The starting design was a nanobody that sat against a largely helical, acid-rich face of a DUF3253 domain-containing protein from Christiangramia.

Target: MKDEHLEIKGLIEEISDQRKSNDSSFCPSEIARIYFDENWRDGMDMVRIVADELVKENKLITLQNGVLIQDLPSEAKGPIRLKRKD

Starting nanobody: EVQLVESGGGLVQAGGSLRLSCVASGITFGIIFMAWYRQPPGNERDWVATIRIIGTRYADSVKGRFTVSRDNAKNTLYLQMNSLEPEDTATYYCWDKVRPIWGQGTLVTVSS

Predicted structure:
């Protein structure tokens, strides 16, 4: 878990940085598909939990229906998107 | 833009050694999930080894002879190949799972 946490956190940081030039958000499922492959649905909760840390560090924001929300990724109900905080 | 450039291939006698390099430009976090593959002449690409933050894995055919390593300061992935056999003859590719992207490949020829 600690090692998976570091890998998932690094993936989120890398993807968010790659998307900054287009001001693009991404779904947590994109990270889950990279890390967990076919088992990505089982990994969604972990991705959201790791994303919480980046939100708390002011590196990431959470969007729902195109709107910034204050809930942490792991607390939000339903689909969300993540985006680098600029 | 992430780019992968392999080097270090060449002709080597059976029993010899080579070290391949894969330089990854444009990576921000460092090497997270990369792999080496090889394509023998006239065949499909075969998995050789994987490096992740949490460790490494090897195909059975290379275990004990090949070692993958990284230098995150140089964004470089290495493949140390020892006890080479003619069956190791192939174009070796590095692969980054995160983008995903492939390198251009480097040819290794092992002669008897």
């Amino acid at each position: 878990m600690k090692d998976e946490h570091l890998e998932i956190k690094g993936l989120i940081e890398e993807i968010s940085d790659q998307r900054k030039s287009n001001d693009s958000s991404f779904c947590p499922s994109e990270i889950a598909r990279i890390y967990f492959d076919e088992n990505w649905r089982d990994g969604m909760d972990m991705v959201r939990i790791v994303a919480d840390e980046l939100v708390k560090e002011n590196k990431l924001i959470t969007l729902q229906n195109g709107v910034l929300i204050q809930d942490l990724p792991s607390e939000a109900k339903g689909p969300i998107r993540l985006k680098r905080k600029d | 833009e992430v780019q992968l450039v392999e080097s270090g291939g060449g002709l080597v006698q059976a029993g010899g050694s080579l070290r391949l390099s894969c330089v990854a430009s444009g990576i921000t976090f460092g090497i997270i999930f990369m792999a080496w593959y090889r394509q023998p002449p006239g065949n499909e690409r075969d998995w050789v080894a994987t490096i992740r933050i949490i460790g490494t894995r090897y195909a059975d055919s290379v275990k004990g002879r090949f070692t993958v390593s990284r230098d995150n300061a140089k964004n470089t992935l290495y493949l140390q190949m020892n006890s080479l056999e003619p069956e190791d003859t192939a174009t070796y590719y590095c692969w980054d799972k995160v983008r995903p992207i492939w390198g251009q490949g480097t040819l290794v020829t092992v002669s008897s």

Numbering runs sequentially along each chain, not by an antibody scheme. Every structure and outcome here was computed, and none was measured.

In CDR1, Thr28, Phe29 and Ile32 lay along the target's helix from Gly10 to Asp17. In CDR2, Arg52, Ile53 and Ile54 gathered around the target's Glu7. In CDR3, Val98 rested on the target's Leu11, while Lys97 and Arg99 formed salt bridges with its Asp37 and Glu14, respectively.

## Mutant 1: R99F

Due to R99F, the predicted interaction was reinforced. Phe99 gave up arginine's salt bridge but still packed against the target's Glu14 and now reached Gln18, which also gained a hydrogen bond from the binder's Gly26 backbone. These additions apparently outweighed the lost charge pair, and the mutant became the running best.

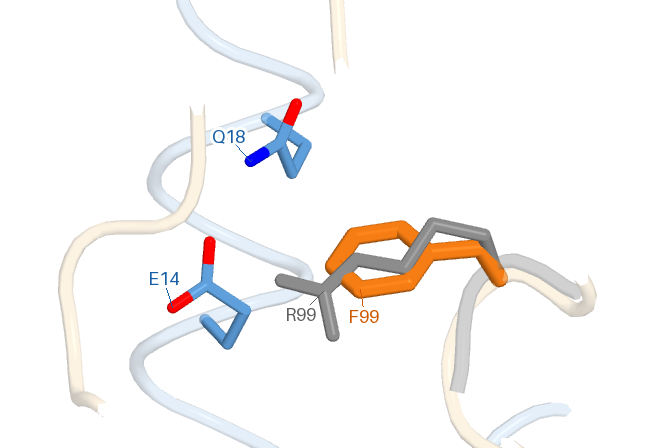
R99F beside the target's Glu14 and Gln18, with the old side chain gray, the new one orange and target residues blue. Here and below, any dashes link polar atoms that lie close in one sampled model; the text counts only contacts that most of the models share.

## Mutant 2: I54R

Within the binder, I54R sharply decreased predicted affinity. Ile54 had packed against the target's Asp3 and Glu7, and its backbone had bonded to Glu7. Arginine might seem suited to those acids, but it yielded no reliable pose, suggesting that shape mattered more here than charge.

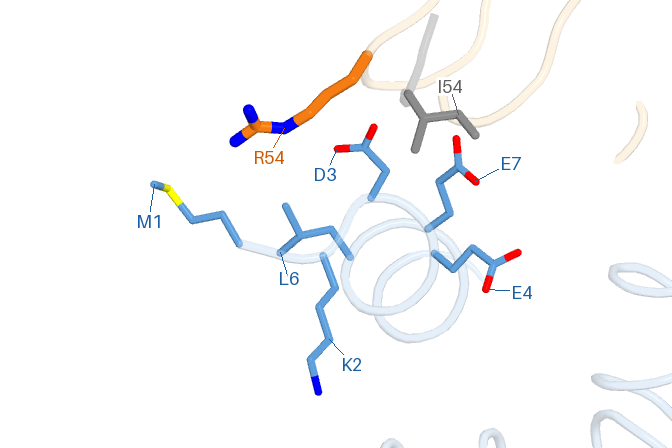
I54R near the target's Met1, Lys2, Asp3, Glu4, Leu6 and Glu7.

## Mutant 3: G30R

For G30R, the computed verdict was a loss. Gly30 in CDR1 had only grazed the target's Glu14. With arginine there, the binder could not be placed with confidence, so the cause remained unclear.

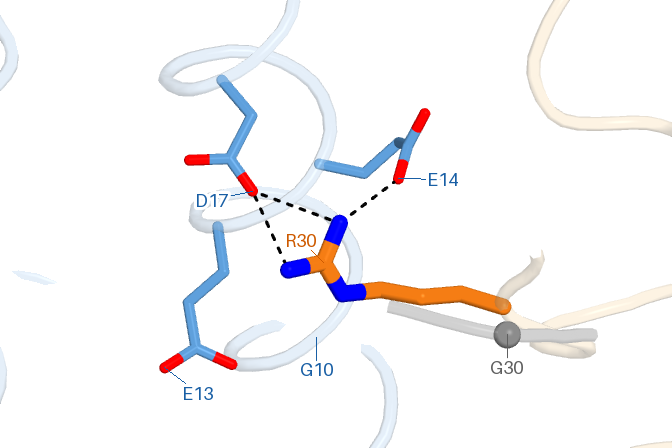
G30R near the target's Gly10, Glu13, Glu14 and Asp17.

## Mutant 4: F29L

Following F29L, the complex showed impaired binding in the model. Leu29 still packed against the target's Glu13 and Glu14 but lost the backbone hydrogen bond to Glu14. The binder's Gly26 and Thr28 lost contacts too, so the aromatic ring may have been steadying CDR1.

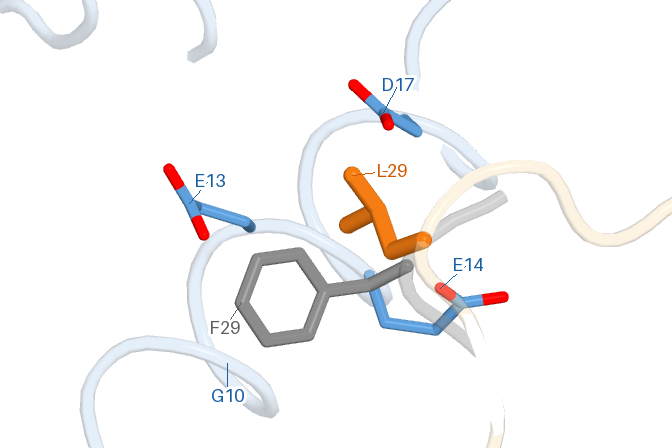
F29L beside the target's Gly10, Glu13, Glu14 and Asp17.

## Mutant 5: G30R, R52K, I53Q and F99R

Together, G30R, R52K, I53Q and F99R produced tighter predicted binding than the running best. The pose shifted, and Arg30 formed salt bridges with the target's Glu14 and Asp17, while the restored Arg99 also paired with Glu14. Lys52 packed against the target's Glu7 and Tyr35 without arginine's polar bonds, and Gln53 traded contact with Glu7 for a hydrogen bond to the target's Leu6 backbone.

The binder's Ile32 and Ile54 gained packing, while its Gly26 and Thr28 lost contacts. No single swap could take the credit, although Arg30 seemed to depend on its new context, having hurt alone. All four swaps were carried forward.

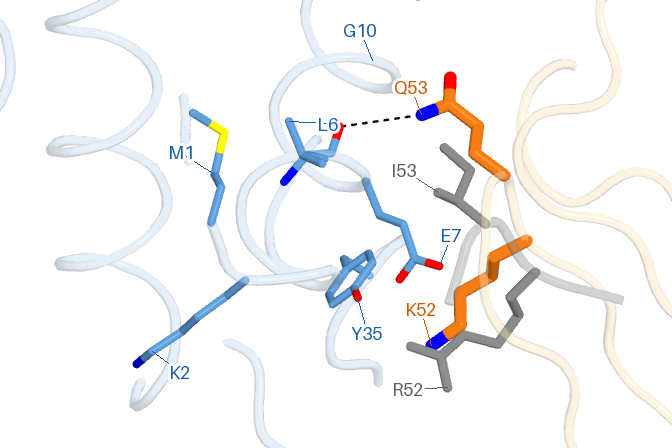
I53Q and R52K near the target's Met1, Lys2, Leu6, Glu7, Gly10 and Tyr35.

## Mutant 6: I31L

Once I31L was introduced, binding was expected to fall far below the running best. Ile31 had made no steady contact, whereas Leu31 packed against the target's Gly10. However, the pose moved and neighbouring Arg30 lost its salt bridges, probably a greater cost than the new contacts could repay.

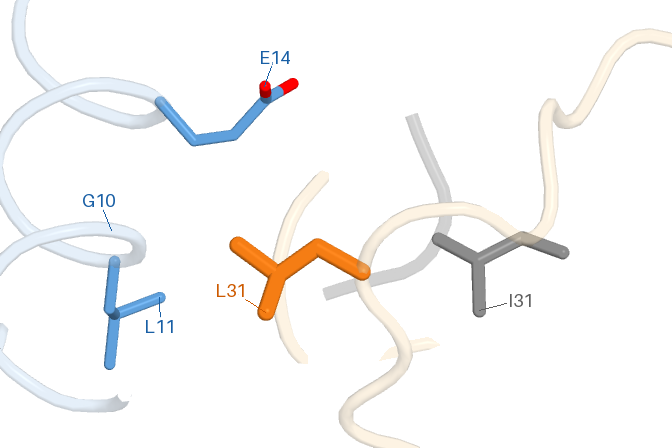
I31L beside the target's Gly10, Leu11 and Glu14.

## Mutant 7: K97R

With K97R, the modelled interaction was undermined. Arginine kept lysine's contacts with the target's Ile34 and Asp37 and added a hydrogen bond to the target's Arg33 backbone. The contacts did not explain the loss.

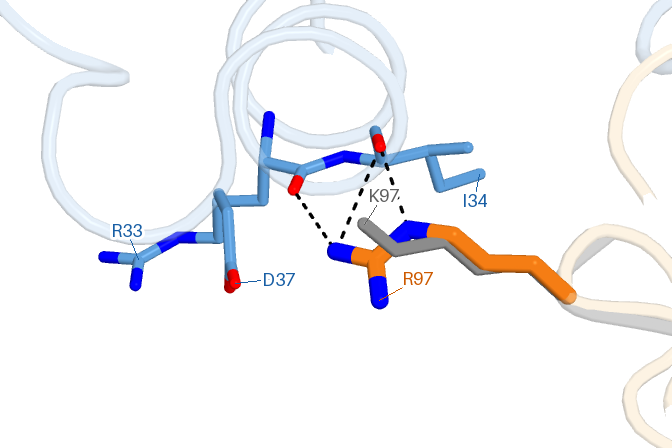
K97R beside the target's Arg33, Ile34 and Asp37.

## Mutant 8: I54L

The I54L swap decreased the binder's predicted affinity. Leucine retained the contacts with the target's Asp3, Leu6 and Glu7, and the binder's Arg30 gained a bond to the target's Glu13 backbone. But the binder's Gly55 lost its backbone bond to Glu7, hinting that isoleucine's branching helped to position CDR2.

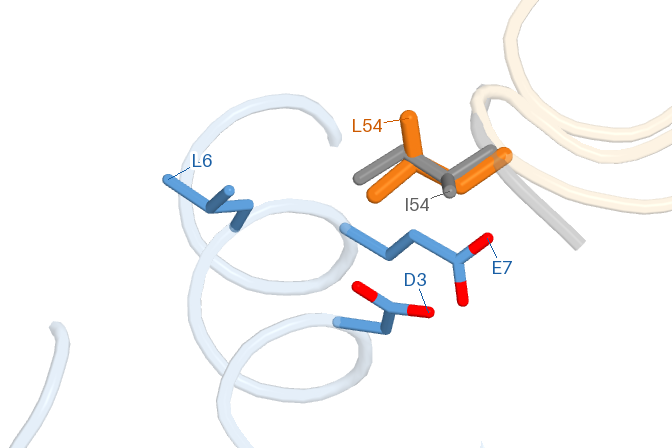
I54L beside the target's Asp3, Leu6 and Glu7.

## Mutant 9: R30Q

R30Q came out as a large predicted loss. Neutral glutamine could not reproduce the salt bridges to the target's Glu14 and Asp17, and it hardly reached Glu14. The binder's Ile32 and Lys52 also lost packing, suggesting that Arg30 helped to seat the wider interface.

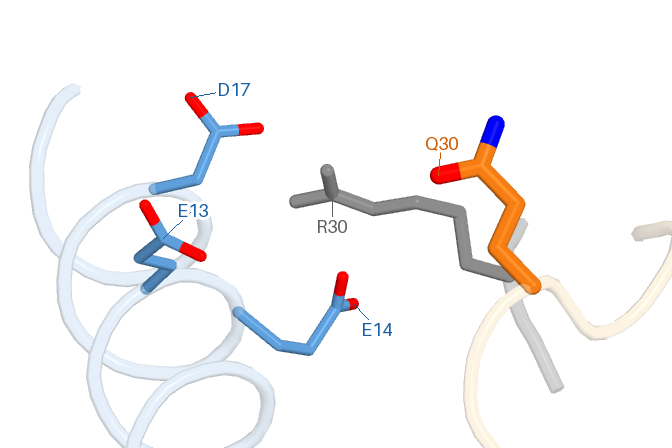
R30Q near the target's Glu13, Glu14 and Asp17.

## Mutant 10: R30D, I32L, I54S and R57S

After R30D, I32L, I54S and R57S, predicted binding was severely impaired. No dependable pose emerged. The swaps reversed the charge facing the target's Glu14 and Asp17, reshaped the side chain on its Leu11 and shrank the one on its Leu6, while the binder's Arg57 had made no lasting contact. Their effects could not be separated.

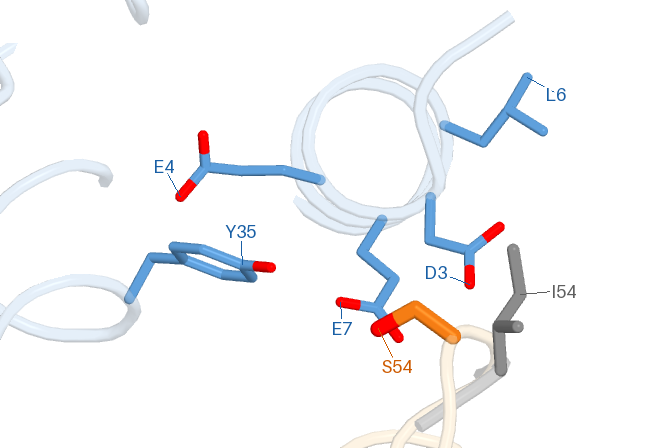
I54S, with the mutant laid onto the earlier pose, near the target's Asp3, Glu4, Leu6, Glu7 and Tyr35.

## Mutant 11: F33I, Q53A, G55Y and R99I

Compared with the running best, F33I, Q53A, G55Y and R99I gave much looser modelled binding. In a shifted pose, Ile33 packed against the target's Ile34 and Tyr35, and Ala53 against its Asp3 and Glu7. However, Tyr55 lacked glycine's backbone bond to Glu7, and the salt bridges from binder positions 30 and 99 disappeared. The added packing seemingly could not replace these polar links, though no one swap could be blamed.

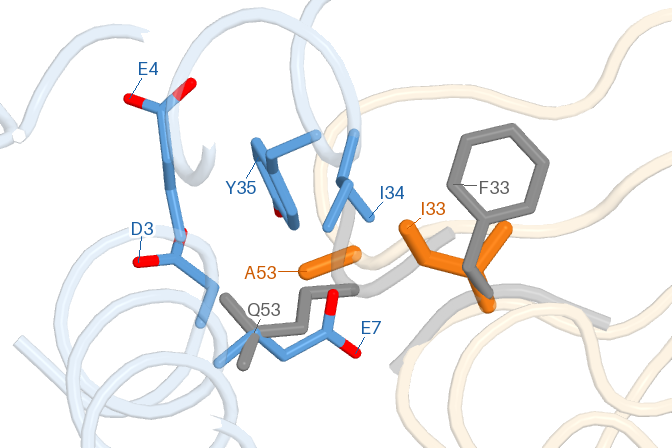
Q53A and F33I, with the old binder laid onto the new pose, near the target's Asp3, Glu4, Glu7, Ile34 and Tyr35.

## Mutant 12: R30E

With R30E in place, binding was expected to decrease relative to the running best. Glu30 made no steady contact, as might be expected of an acid replacing the partner of the target's Glu14 and Asp17. The pose shifted, and the binder's Arg57 found a salt bridge with the target's Asp37, perhaps explaining why this swap cost less than glutamine.

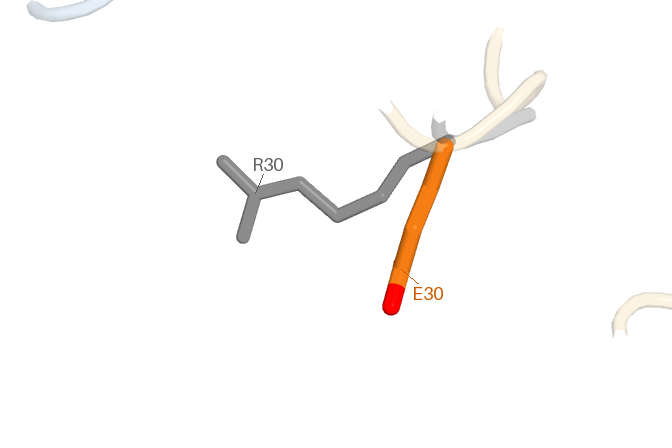
R30E, with the old binder laid onto the new pose and no target residue close enough to draw.

## Mutant 13: R30H

R30H badly undermined the computed interaction. Histidine, shorter than arginine and mostly uncharged, only brushed the target's Glu14 and formed no salt bridge. The binder's Ile31 picked up packing, but Ile32 and Ile54 lost some, again pointing to Arg30 as an anchor.

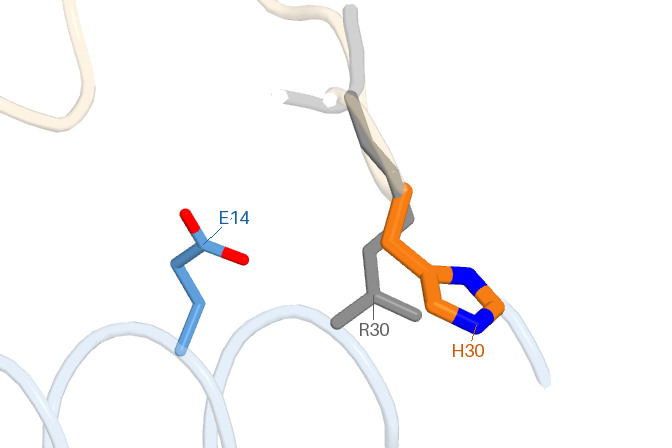
R30H, with the old binder laid onto the new pose, near the target's Glu14.

## Mutant 14: K52S

Within the binder, K52S greatly lowered predicted affinity. Lys52 had lain against the target's Glu7 and Tyr35, and its replacement left the pose uncertain. Serine was probably too short to span them, and it also removed a positive charge near an acid.

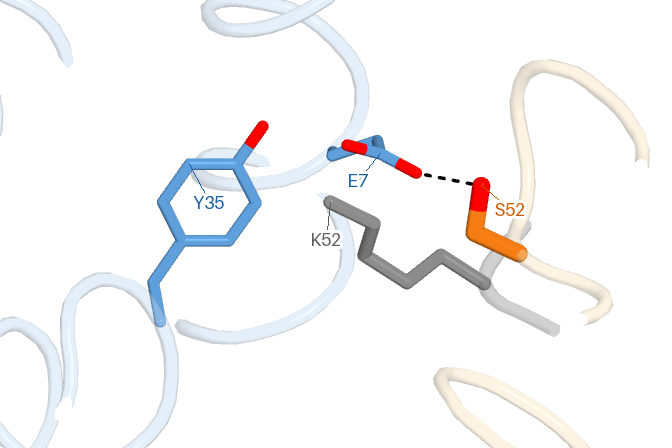
K52S near the target's Glu7 and Tyr35.

## Mutant 15: G55S

For G55S, the predicted verdict was a gain. Ser55 kept glycine's backbone hydrogen bond to the target's Glu7 and added another through its hydroxyl. The small polar side chain apparently fitted without disturbing CDR2, and this mutant became the running best.

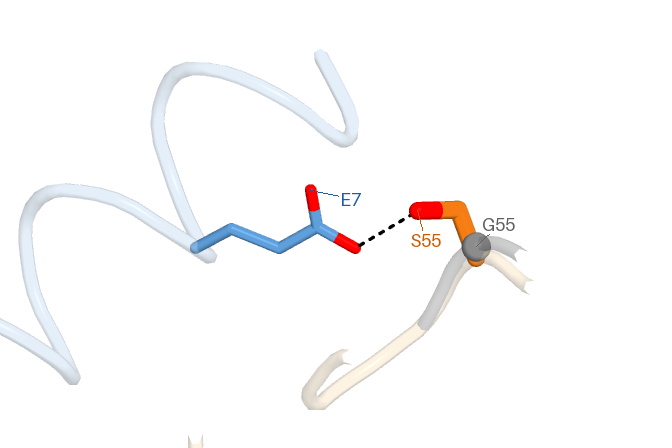
G55S beside the target's Glu7.

## Mutant 16: Q53F

Following Q53F, the complex showed greatly impaired predicted binding. In the running best, Gln53 now bonded to the backbone of the target's Glu7 and packed against its Gly10. Phe53 merely packed against Glu7. Its ring could not make that hydrogen bond and may have been too bulky to nestle against the helix.

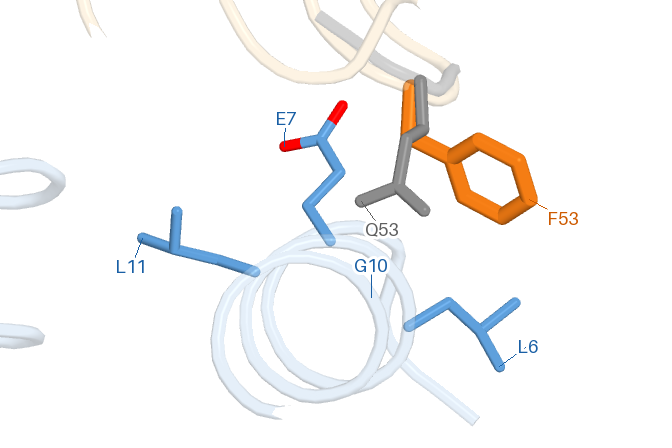
Q53F beside the target's Leu6, Glu7, Gly10 and Leu11.

## Mutant 17: K97G

K97G produced far looser predicted binding than the running best. Glycine removed the side chain that had packed against the target's Ile34, bonded to its backbone and paired with Asp37. No trustworthy pose remained, consistent with Lys97 holding this edge of the interface.

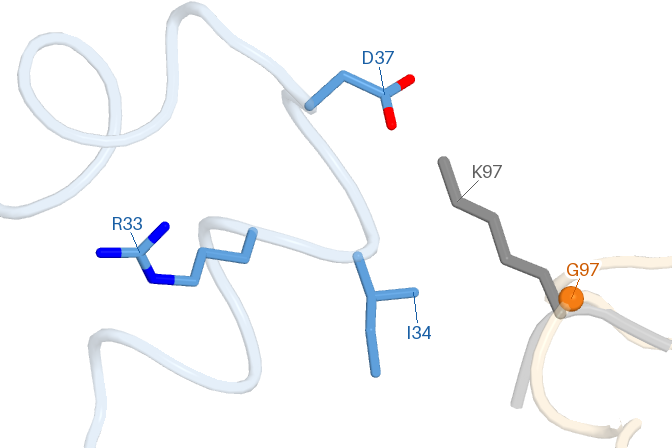
K97G, with the mutant laid onto the earlier pose, near the target's Arg33, Ile34 and Asp37.

## What the predictions favor

The best design overall was mutant 15, carrying G30R, R52K, I53Q and G55S, with Arg99 restored. Its interface was confidently modelled, and it was predicted to bind far better than the start.

Final nanobody: EVQLVESGGGLVQAGGSLRLSCVASGITFRIIFMAWYRQPPGNERDWVATIKQISTRYADSVKGRFTVSRDNAKNTLYLQMNSLEPEDTATYYCWDKVRPIWGQGTLVTVSS

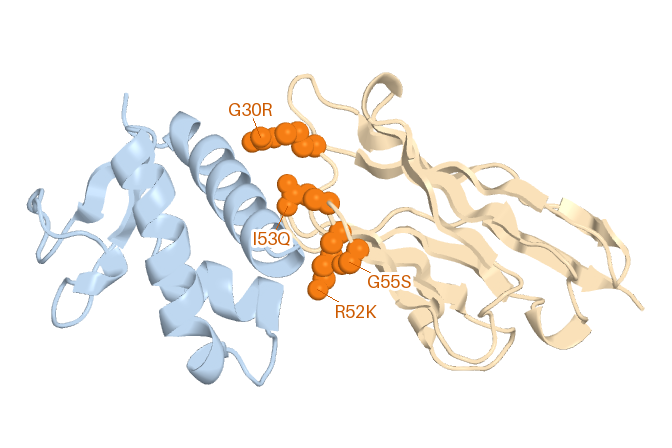
The final complex, with the target pale blue, the binder pale orange and side chains differing from the start as orange spheres.

The predictions favored long, positive side chains facing the target's acids: Arg30 against Glu14 and Asp17 in the final pose, and Lys97 against Asp37. Binder position 99 was less settled, since arginine paired with Glu14 but phenylalanine had done better in the starting pose.

Around the target's Glu7, the models favored a close CDR2 fit, with lysine's reach at 52, glutamine's amide at 53, isoleucine's shape at 54 and a small hydroxyl at 55. The binder's Ile32 and Val98 covered the target's Leu11, and its Phe33 covered Ile34 and Tyr35.

The predictions argued against replacing Arg30 in this pose, shortening binder positions 52 or 97, and placing an aromatic ring at 53 or arginine at 54. Even the conservative swaps I31L, I54L and K97R lowered predicted binding, so similar chemistry was no substitute for the particular shape.